The target is a VapC family toxin of a type II toxin-antitoxin system, from an unclassified Rhizobium.

Target sequence: MSVIIDTNVLVRAIVQDNAEEAERAMAVLAAHEVVIPNQTFCELIWVLGRVYKLSHGELIGVVSAWSDTEGVVVDTAAVAAGLAIMKRGGDFADGIVAFEGRRMGGSVLATFDRRAARILADEGNECILV

Starting nanobody, numbered sequentially along the chain: QVQLVESGGGSVQAGGSLRLSCAASGYISSDATFGWFRQAPGKEREGVAALSRRTGSTYYADSVKGRFTVSLDNAKNTVYLQMNSLKPEDTALYYCAASRRQLFPVFLVRNFEYWGQGTQVTVSA

All structures here are computed, as is every verdict on whether a change strengthens binding, weakens it or leaves it alone; nothing is measured.

Problem 1. In the binder's CDR3, Gln102 only grazes the target's Gln16 and Met26. What does Gln102Glu do?

Solution. The substitution is predicted to be neutral. Glutamate brushes the same residues, probably too lightly for its negative charge to matter. The parent sequence stays as it is.

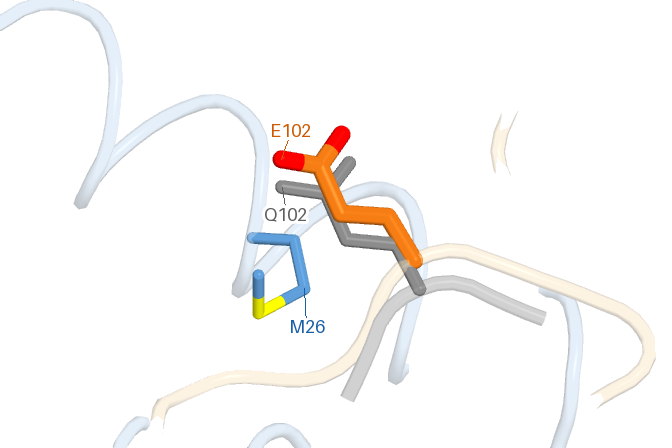
Gln102Glu near the target's Met26, with the old side chain gray, the new one orange and target residues blue. Only one of the repeated predictions is pictured each time, with dashes for its possible hydrogen bonds; a bond that most other predictions lack is treated as absent in the text.

Problem 2. The binder's Tyr59, in CDR2, has no lasting target contact. In CDR3, Val106 rests on the target's Val62, and Leu108 on its Ile14 and Leu54. How does Tyr59His + Val106Ile + Leu108Phe fare?

Solution. This mutant is predicted to impair binding and is set aside. It has no reliable pose from which to read contacts. The larger CDR3 side chains may crowd the interface, but no single substitution can be blamed.

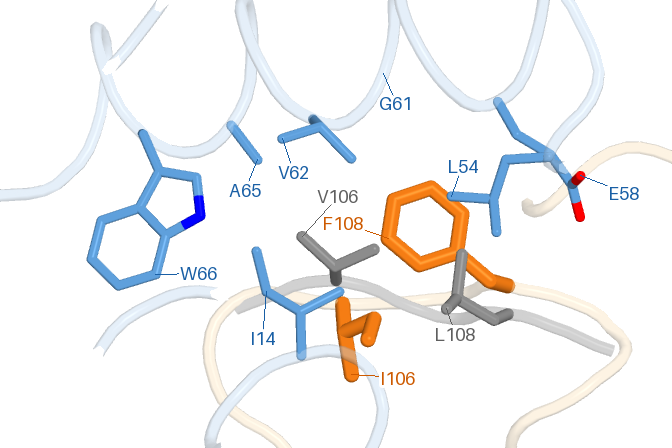
Leu108Phe and Val106Ile, with target residues including Ile14, Leu54 and Val62.

Problem 3. Phe104 of CDR3 lies against the target's Met26, Trp66 and Thr69. What follows from Phe104Trp?

Solution. Predicted binding is essentially unchanged, so phenylalanine stays. Tryptophan meets the same residues, suggesting that this largely nonpolar patch accommodates a bigger ring without rewarding it.

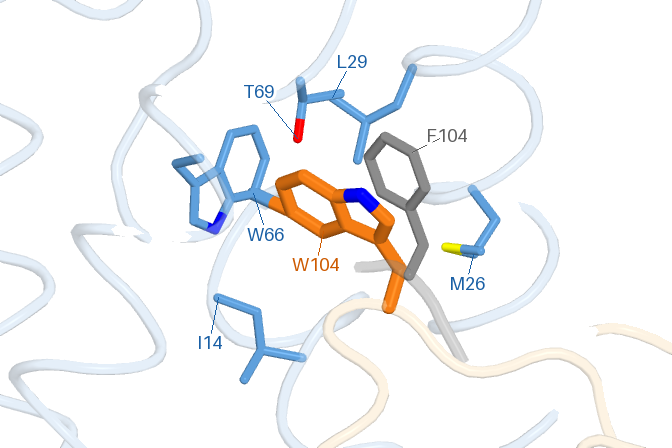
Phe104Trp, with the target's Ile14, Met26, Leu29, Trp66 and Thr69.

Problem 4. The binder's Leu108 contacts the target's Ile14, in a helix, and Leu54, in a loop. What is the effect of Leu108Ser?

Solution. It is predicted to be strongly deleterious, and no dependable pose emerges. Small, polar serine presumably cannot replace leucine's hydrophobic contact with these aliphatic side chains. Leucine is retained.

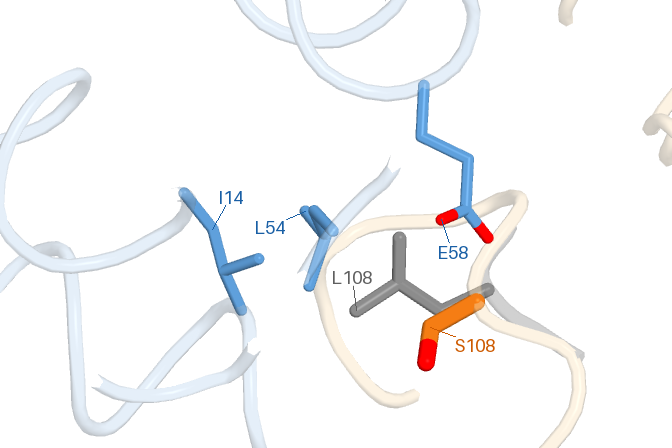
Leu108Ser laid onto the parent's pose, with the target's Ile14, Leu54 and Glu58.

Problem 5. Leu108Tyr puts an aromatic ring where the same binder leucine meets the target's Ile14 and Leu54. How does it compare with the parent sequence?

Solution. Tyrosine is predicted to impair binding severely, leaving the pose uncertain, and is rejected. With both a smaller and a larger residue faring badly, the site seems to need a nonpolar group of a particular size and shape.

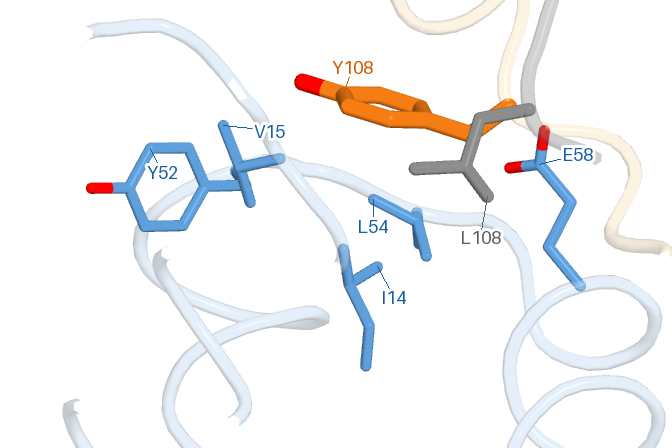
Leu108Tyr, with the target's Ile14, Val15, Tyr52, Leu54 and Glu58.

Problem 6. Arg101 in CDR3 donates a hydrogen bond to the backbone of the target's loop residue Gln16. What happens with Arg101Val?

Solution. The prediction is deleterious, so arginine remains. The mutant cannot be placed with confidence. Short, branched valine cannot form that side-chain bond, and may lack the reach to offer other contacts in exchange.

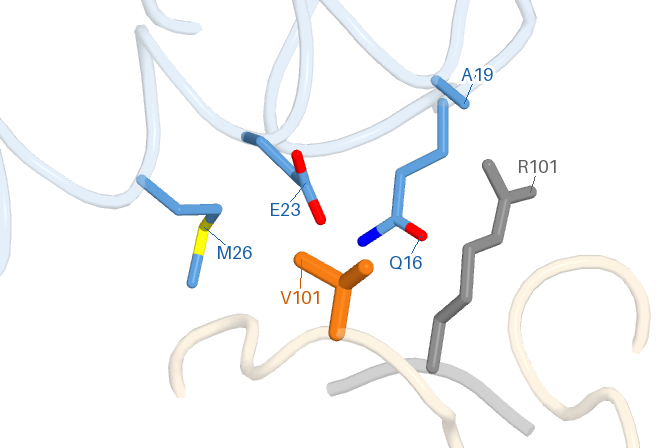
Arg101Val, with the target's Gln16, Ala19, Glu23 and Met26.

Problem 7. The binder's Gln102 skims the target's Gln16 and Met26, Phe104 contacts Met26, Trp66 and Thr69, and Pro105 sits on Ala65. What does Gln102Ser + Phe104Leu + Pro105Trp do?

Solution. Together they are predicted to impair binding, and none is adopted. No trustworthy pose results. Tryptophan may be too bulky for proline's place against the helix, though the three effects cannot be separated.

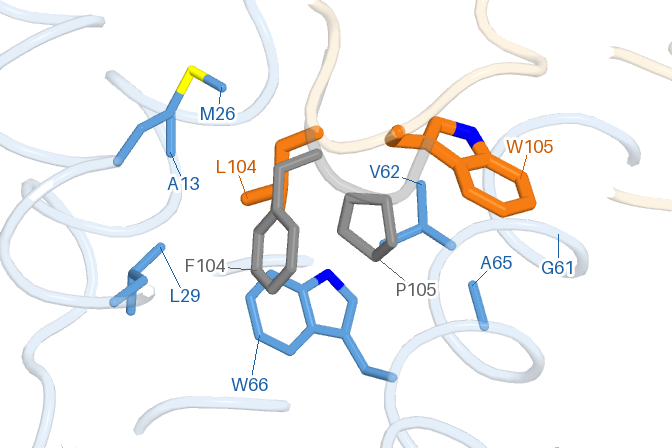
Phe104Leu and Pro105Trp, with target residues including Met26, Ala65 and Trp66.

Problem 8. In CDR3, Pro105 touches the target's Ala65, Leu108 touches Ile14 and Leu54, and Val109 just reaches Glu58. What is expected of Pro105Gly + Leu108Phe + Val109Pro?

Solution. The combination is predicted to be highly deleterious and is dropped. Its pose is unresolved. Removing one proline and adding another could reshape the loop, while phenylalanine may fit poorly at 108; any of these could contribute.

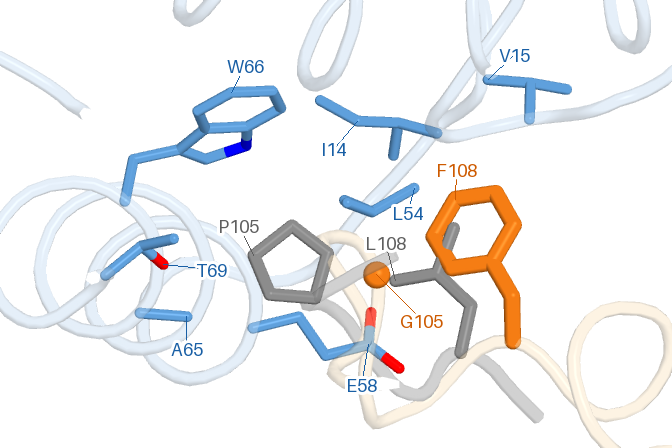
Leu108Phe and Pro105Gly, with target residues including Ile14, Leu54 and Ala65.

Problem 9. The binder's Arg101 hydrogen-bonds to the target's Gln16 backbone, Leu103 leans on Gln16, and Pro105 lies on Ala65. How does Arg101Met + Leu103Pro + Pro105Ile fare?

Solution. This mutant is predicted to improve binding and becomes the parent sequence. Met101 lies along the target's Gln16, Ala19 and Ala22, Pro103 keeps only a faint contact with Gln16, and Ile105 meets Ile14. The binder's unchanged Phe104 also gains Ala13 and Ile14. Broader hydrophobic packing plausibly outweighs the lost hydrogen bond, but the credit belongs to the three substitutions jointly.

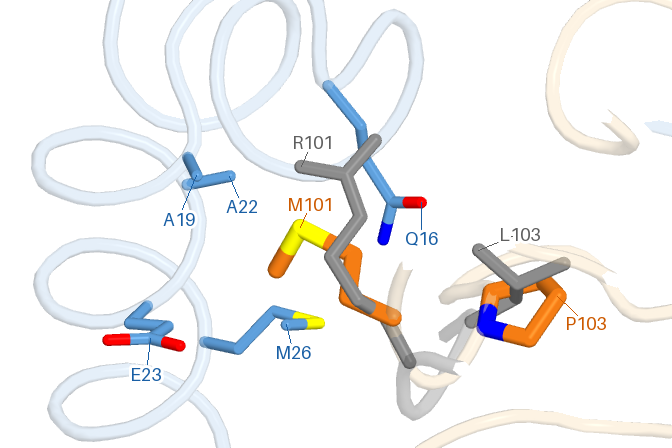
Arg101Met and Leu103Pro, with the target's Gln16, Ala19, Ala22, Glu23 and Met26.

Problem 10. The binder's Phe104 now nestles among the target's Ala13, Ile14, Met26, Leu29 and Trp66. What does Phe104Ile change?

Solution. The predicted effect is neutral, and the parent sequence stands. Isoleucine keeps these contacts except Leu29. Elsewhere in the binder, Ile105 gains the target's Trp66, and the Val109 backbone hydrogen-bonds to Glu58. An aromatic ring appears dispensable at 104.

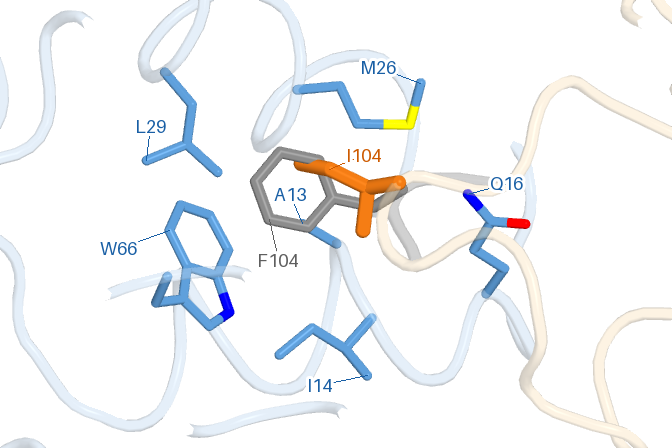
Phe104Ile, with the target's Ala13, Ile14, Gln16, Met26, Leu29 and Trp66.

Problem 11. In the current parent sequence, Met101 covers the target's Gln16, Ala19 and Ala22, the Gln102 backbone hydrogen-bonds to Gln16, and Leu108 rests against Glu58. What comes of Met101Gln + Gln102Asn + Leu108Tyr?

Solution. The mutant is predicted to impair binding greatly and is discarded, with no credible pose. Leu108Tyr alone had a large predicted cost in the starting design and may suffice here, so little can be said of the other two substitutions.

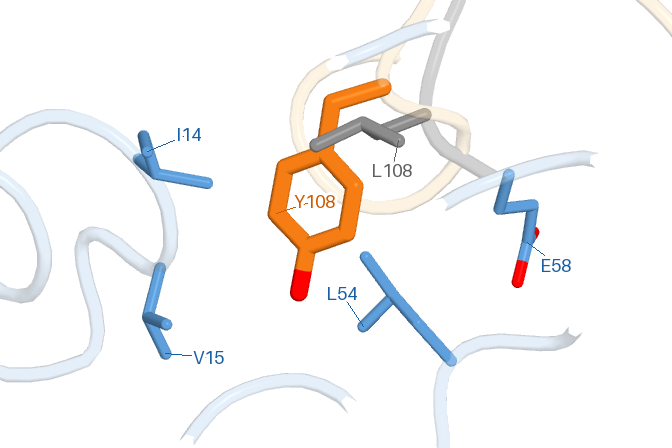
Leu108Tyr, with the target's Ile14, Val15, Leu54 and Glu58.

Problem 12. Asn111 in CDR3 hydrogen-bonds to the backbone of the target's Ile14. Asn111Gln lengthens its side chain by one methylene. With what result?

Solution. The substitution is predicted to be strongly deleterious, and the pose becomes unreliable. A helix backbone is a fairly rigid partner, so the longer side chain probably carries the amide out of bonding position. Asparagine is kept.

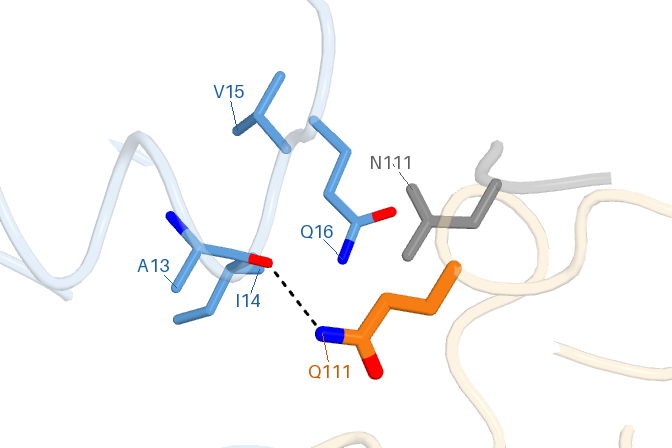
Asn111Gln, with the target's Ala13, Ile14, Val15 and Gln16.

Problem 13. The binder's Leu108 presses against the target's Glu58. How does Leu108Val, also aliphatic, compare?

Solution. Valine is predicted to impair binding sharply and is not taken forward. No convincing pose is found. Hydrophobicity alone seems insufficient: valine is shorter and branches nearer the backbone, so it may not fill leucine's space.

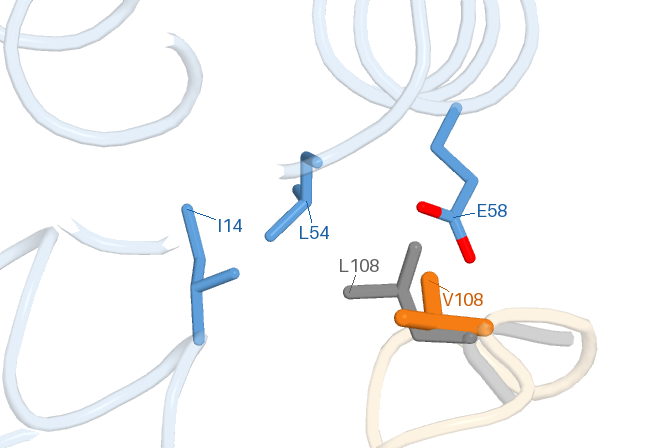
Leu108Val laid onto the parent's pose, with the target's Ile14, Leu54 and Glu58.

Problem 14. Leu108Arg places a positive charge where the binder's leucine touches the target's acidic Glu58. What is the outcome?

Solution. The prediction is again highly deleterious, without a settled pose, and leucine stays. A salt bridge is conceivable, but the leucine probably lies along the glutamate's nonpolar stem, in hydrophobic surroundings that would suit a long, charged side chain poorly.

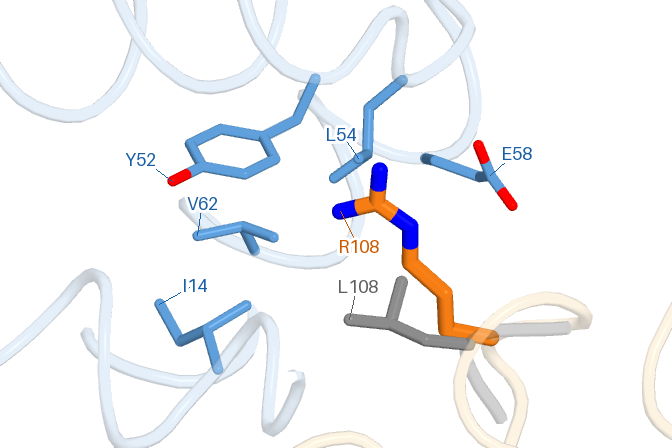
Leu108Arg laid onto the parent's pose, with the target's Ile14, Tyr52, Leu54, Glu58 and Val62.

Problem 15. Val109 of CDR3 makes only glancing contact with the target's Glu58. What does Val109Leu do?

Solution. It is predicted to be beneficial and joins the parent sequence. Leu109 packs against Glu58 and hydrogen-bonds to it through its own backbone. The binder's Arg110 gains a salt bridge with the target's Asp17, while Met101 loses Ala22. Leucine's extra reach probably seats this stretch of the loop more closely on the helix.

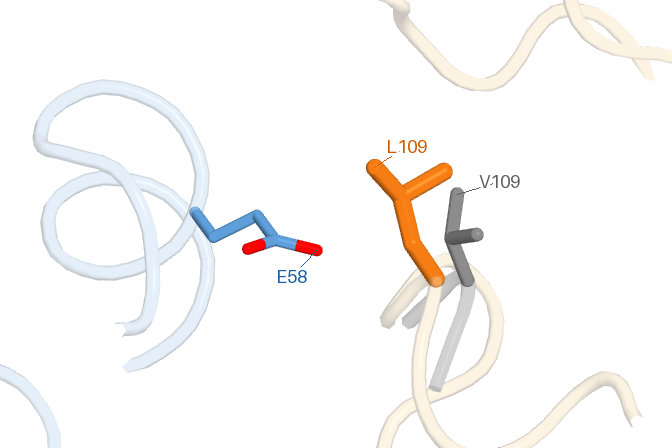
Val109Leu beside the target's Glu58.

Problem 16. The binder's Phe104 still contacts the target's Ala13, Ile14, Met26, Leu29 and Trp66. What is the effect of Phe104Leu on its own?

Solution. Leucine is predicted to improve binding and is carried forward. It keeps only Ala13 and Trp66. The binder's Met101 recovers the target's Ala22, and the Arg110 salt bridge to Asp17 disappears. These contacts do not readily explain the gain, though leucine's shape may let the loop settle more comfortably. Its earlier appearance in a mutant predicted to be deleterious shows how little a combination reveals about each member.

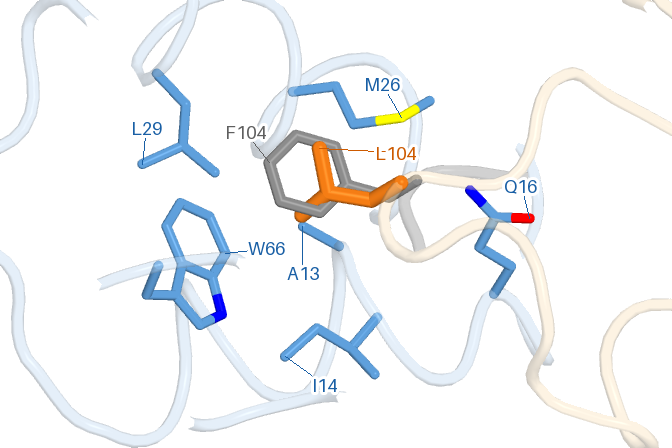
Phe104Leu, with the target's Ala13, Ile14, Gln16, Met26, Leu29 and Trp66.

Problem 17. The binder's Gln102 now hydrogen-bonds through its backbone to the target's Gln16. How does Gln102Glu fare in this setting?

Solution. It is predicted to be neutral, and glutamine remains. Glutamate preserves the bond, as expected for an interaction that does not use the side chain.

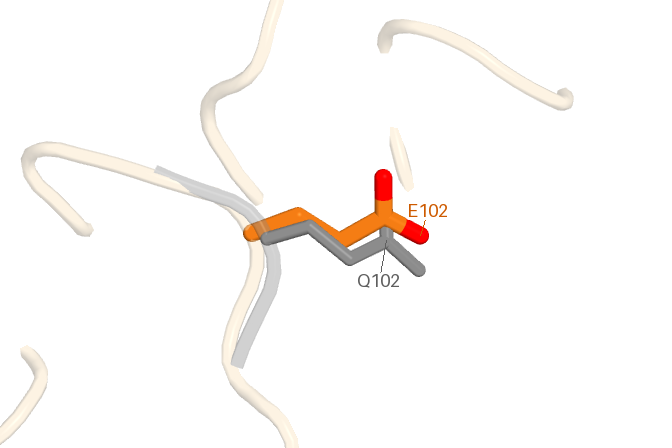
Gln102Glu, with no target residue near enough to be drawn.

The best design overall carries Arg101Met + Leu103Pro + Phe104Leu + Pro105Ile + Val109Leu. It is predicted to bind far better than the starting nanobody, with moderate confidence in the modelled interface.

Final sequence: QVQLVESGGGSVQAGGSLRLSCAASGYISSDATFGWFRQAPGKEREGVAALSRRTGSTYYADSVKGRFTVSLDNAKNTVYLQMNSLKPEDTALYYCAASRMQPLIVFLLRNFEYWGQGTQVTVSA

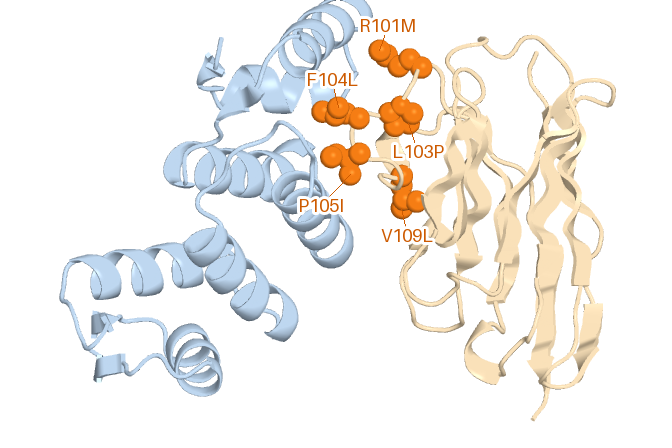
The final complex, with the target pale blue, the binder pale orange and the side chains that differ from the start as orange spheres.

The predictions favor a binder whose CDR3 lays aliphatic side chains across the target's helices. Leucine at 108, which finally contacts the target's Leu54, Glu58 and Val62, is the most clearly demanding choice: serine, valine, tyrosine and arginine each carry a large predicted cost. Leucine is also favored at 109, against Glu58, and at 104, against Ala13 and Trp66, although 104 tolerated other hydrophobic residues in earlier designs. Met101, along the target's Gln16, Ala19 and Ala22, and Ile105, against Ile14, Val62 and Trp66, are supported only as a set with Pro103.

Among the polar contacts, the predictions favor keeping the short amide of the binder's Asn111, which bonds to the backbone of the target's Ile14 and Val15. Binder position 102 uses its backbone and accepts glutamine or glutamate. The binder's Arg110 rests on the target's Val15 and Tyr52, and its framework Glu44 hydrogen-bonds to Ser55, but neither was varied. The changes to avoid, by these predictions, are altering the size, shape or charge at 108, lengthening Asn111, and shortening 101 to valine.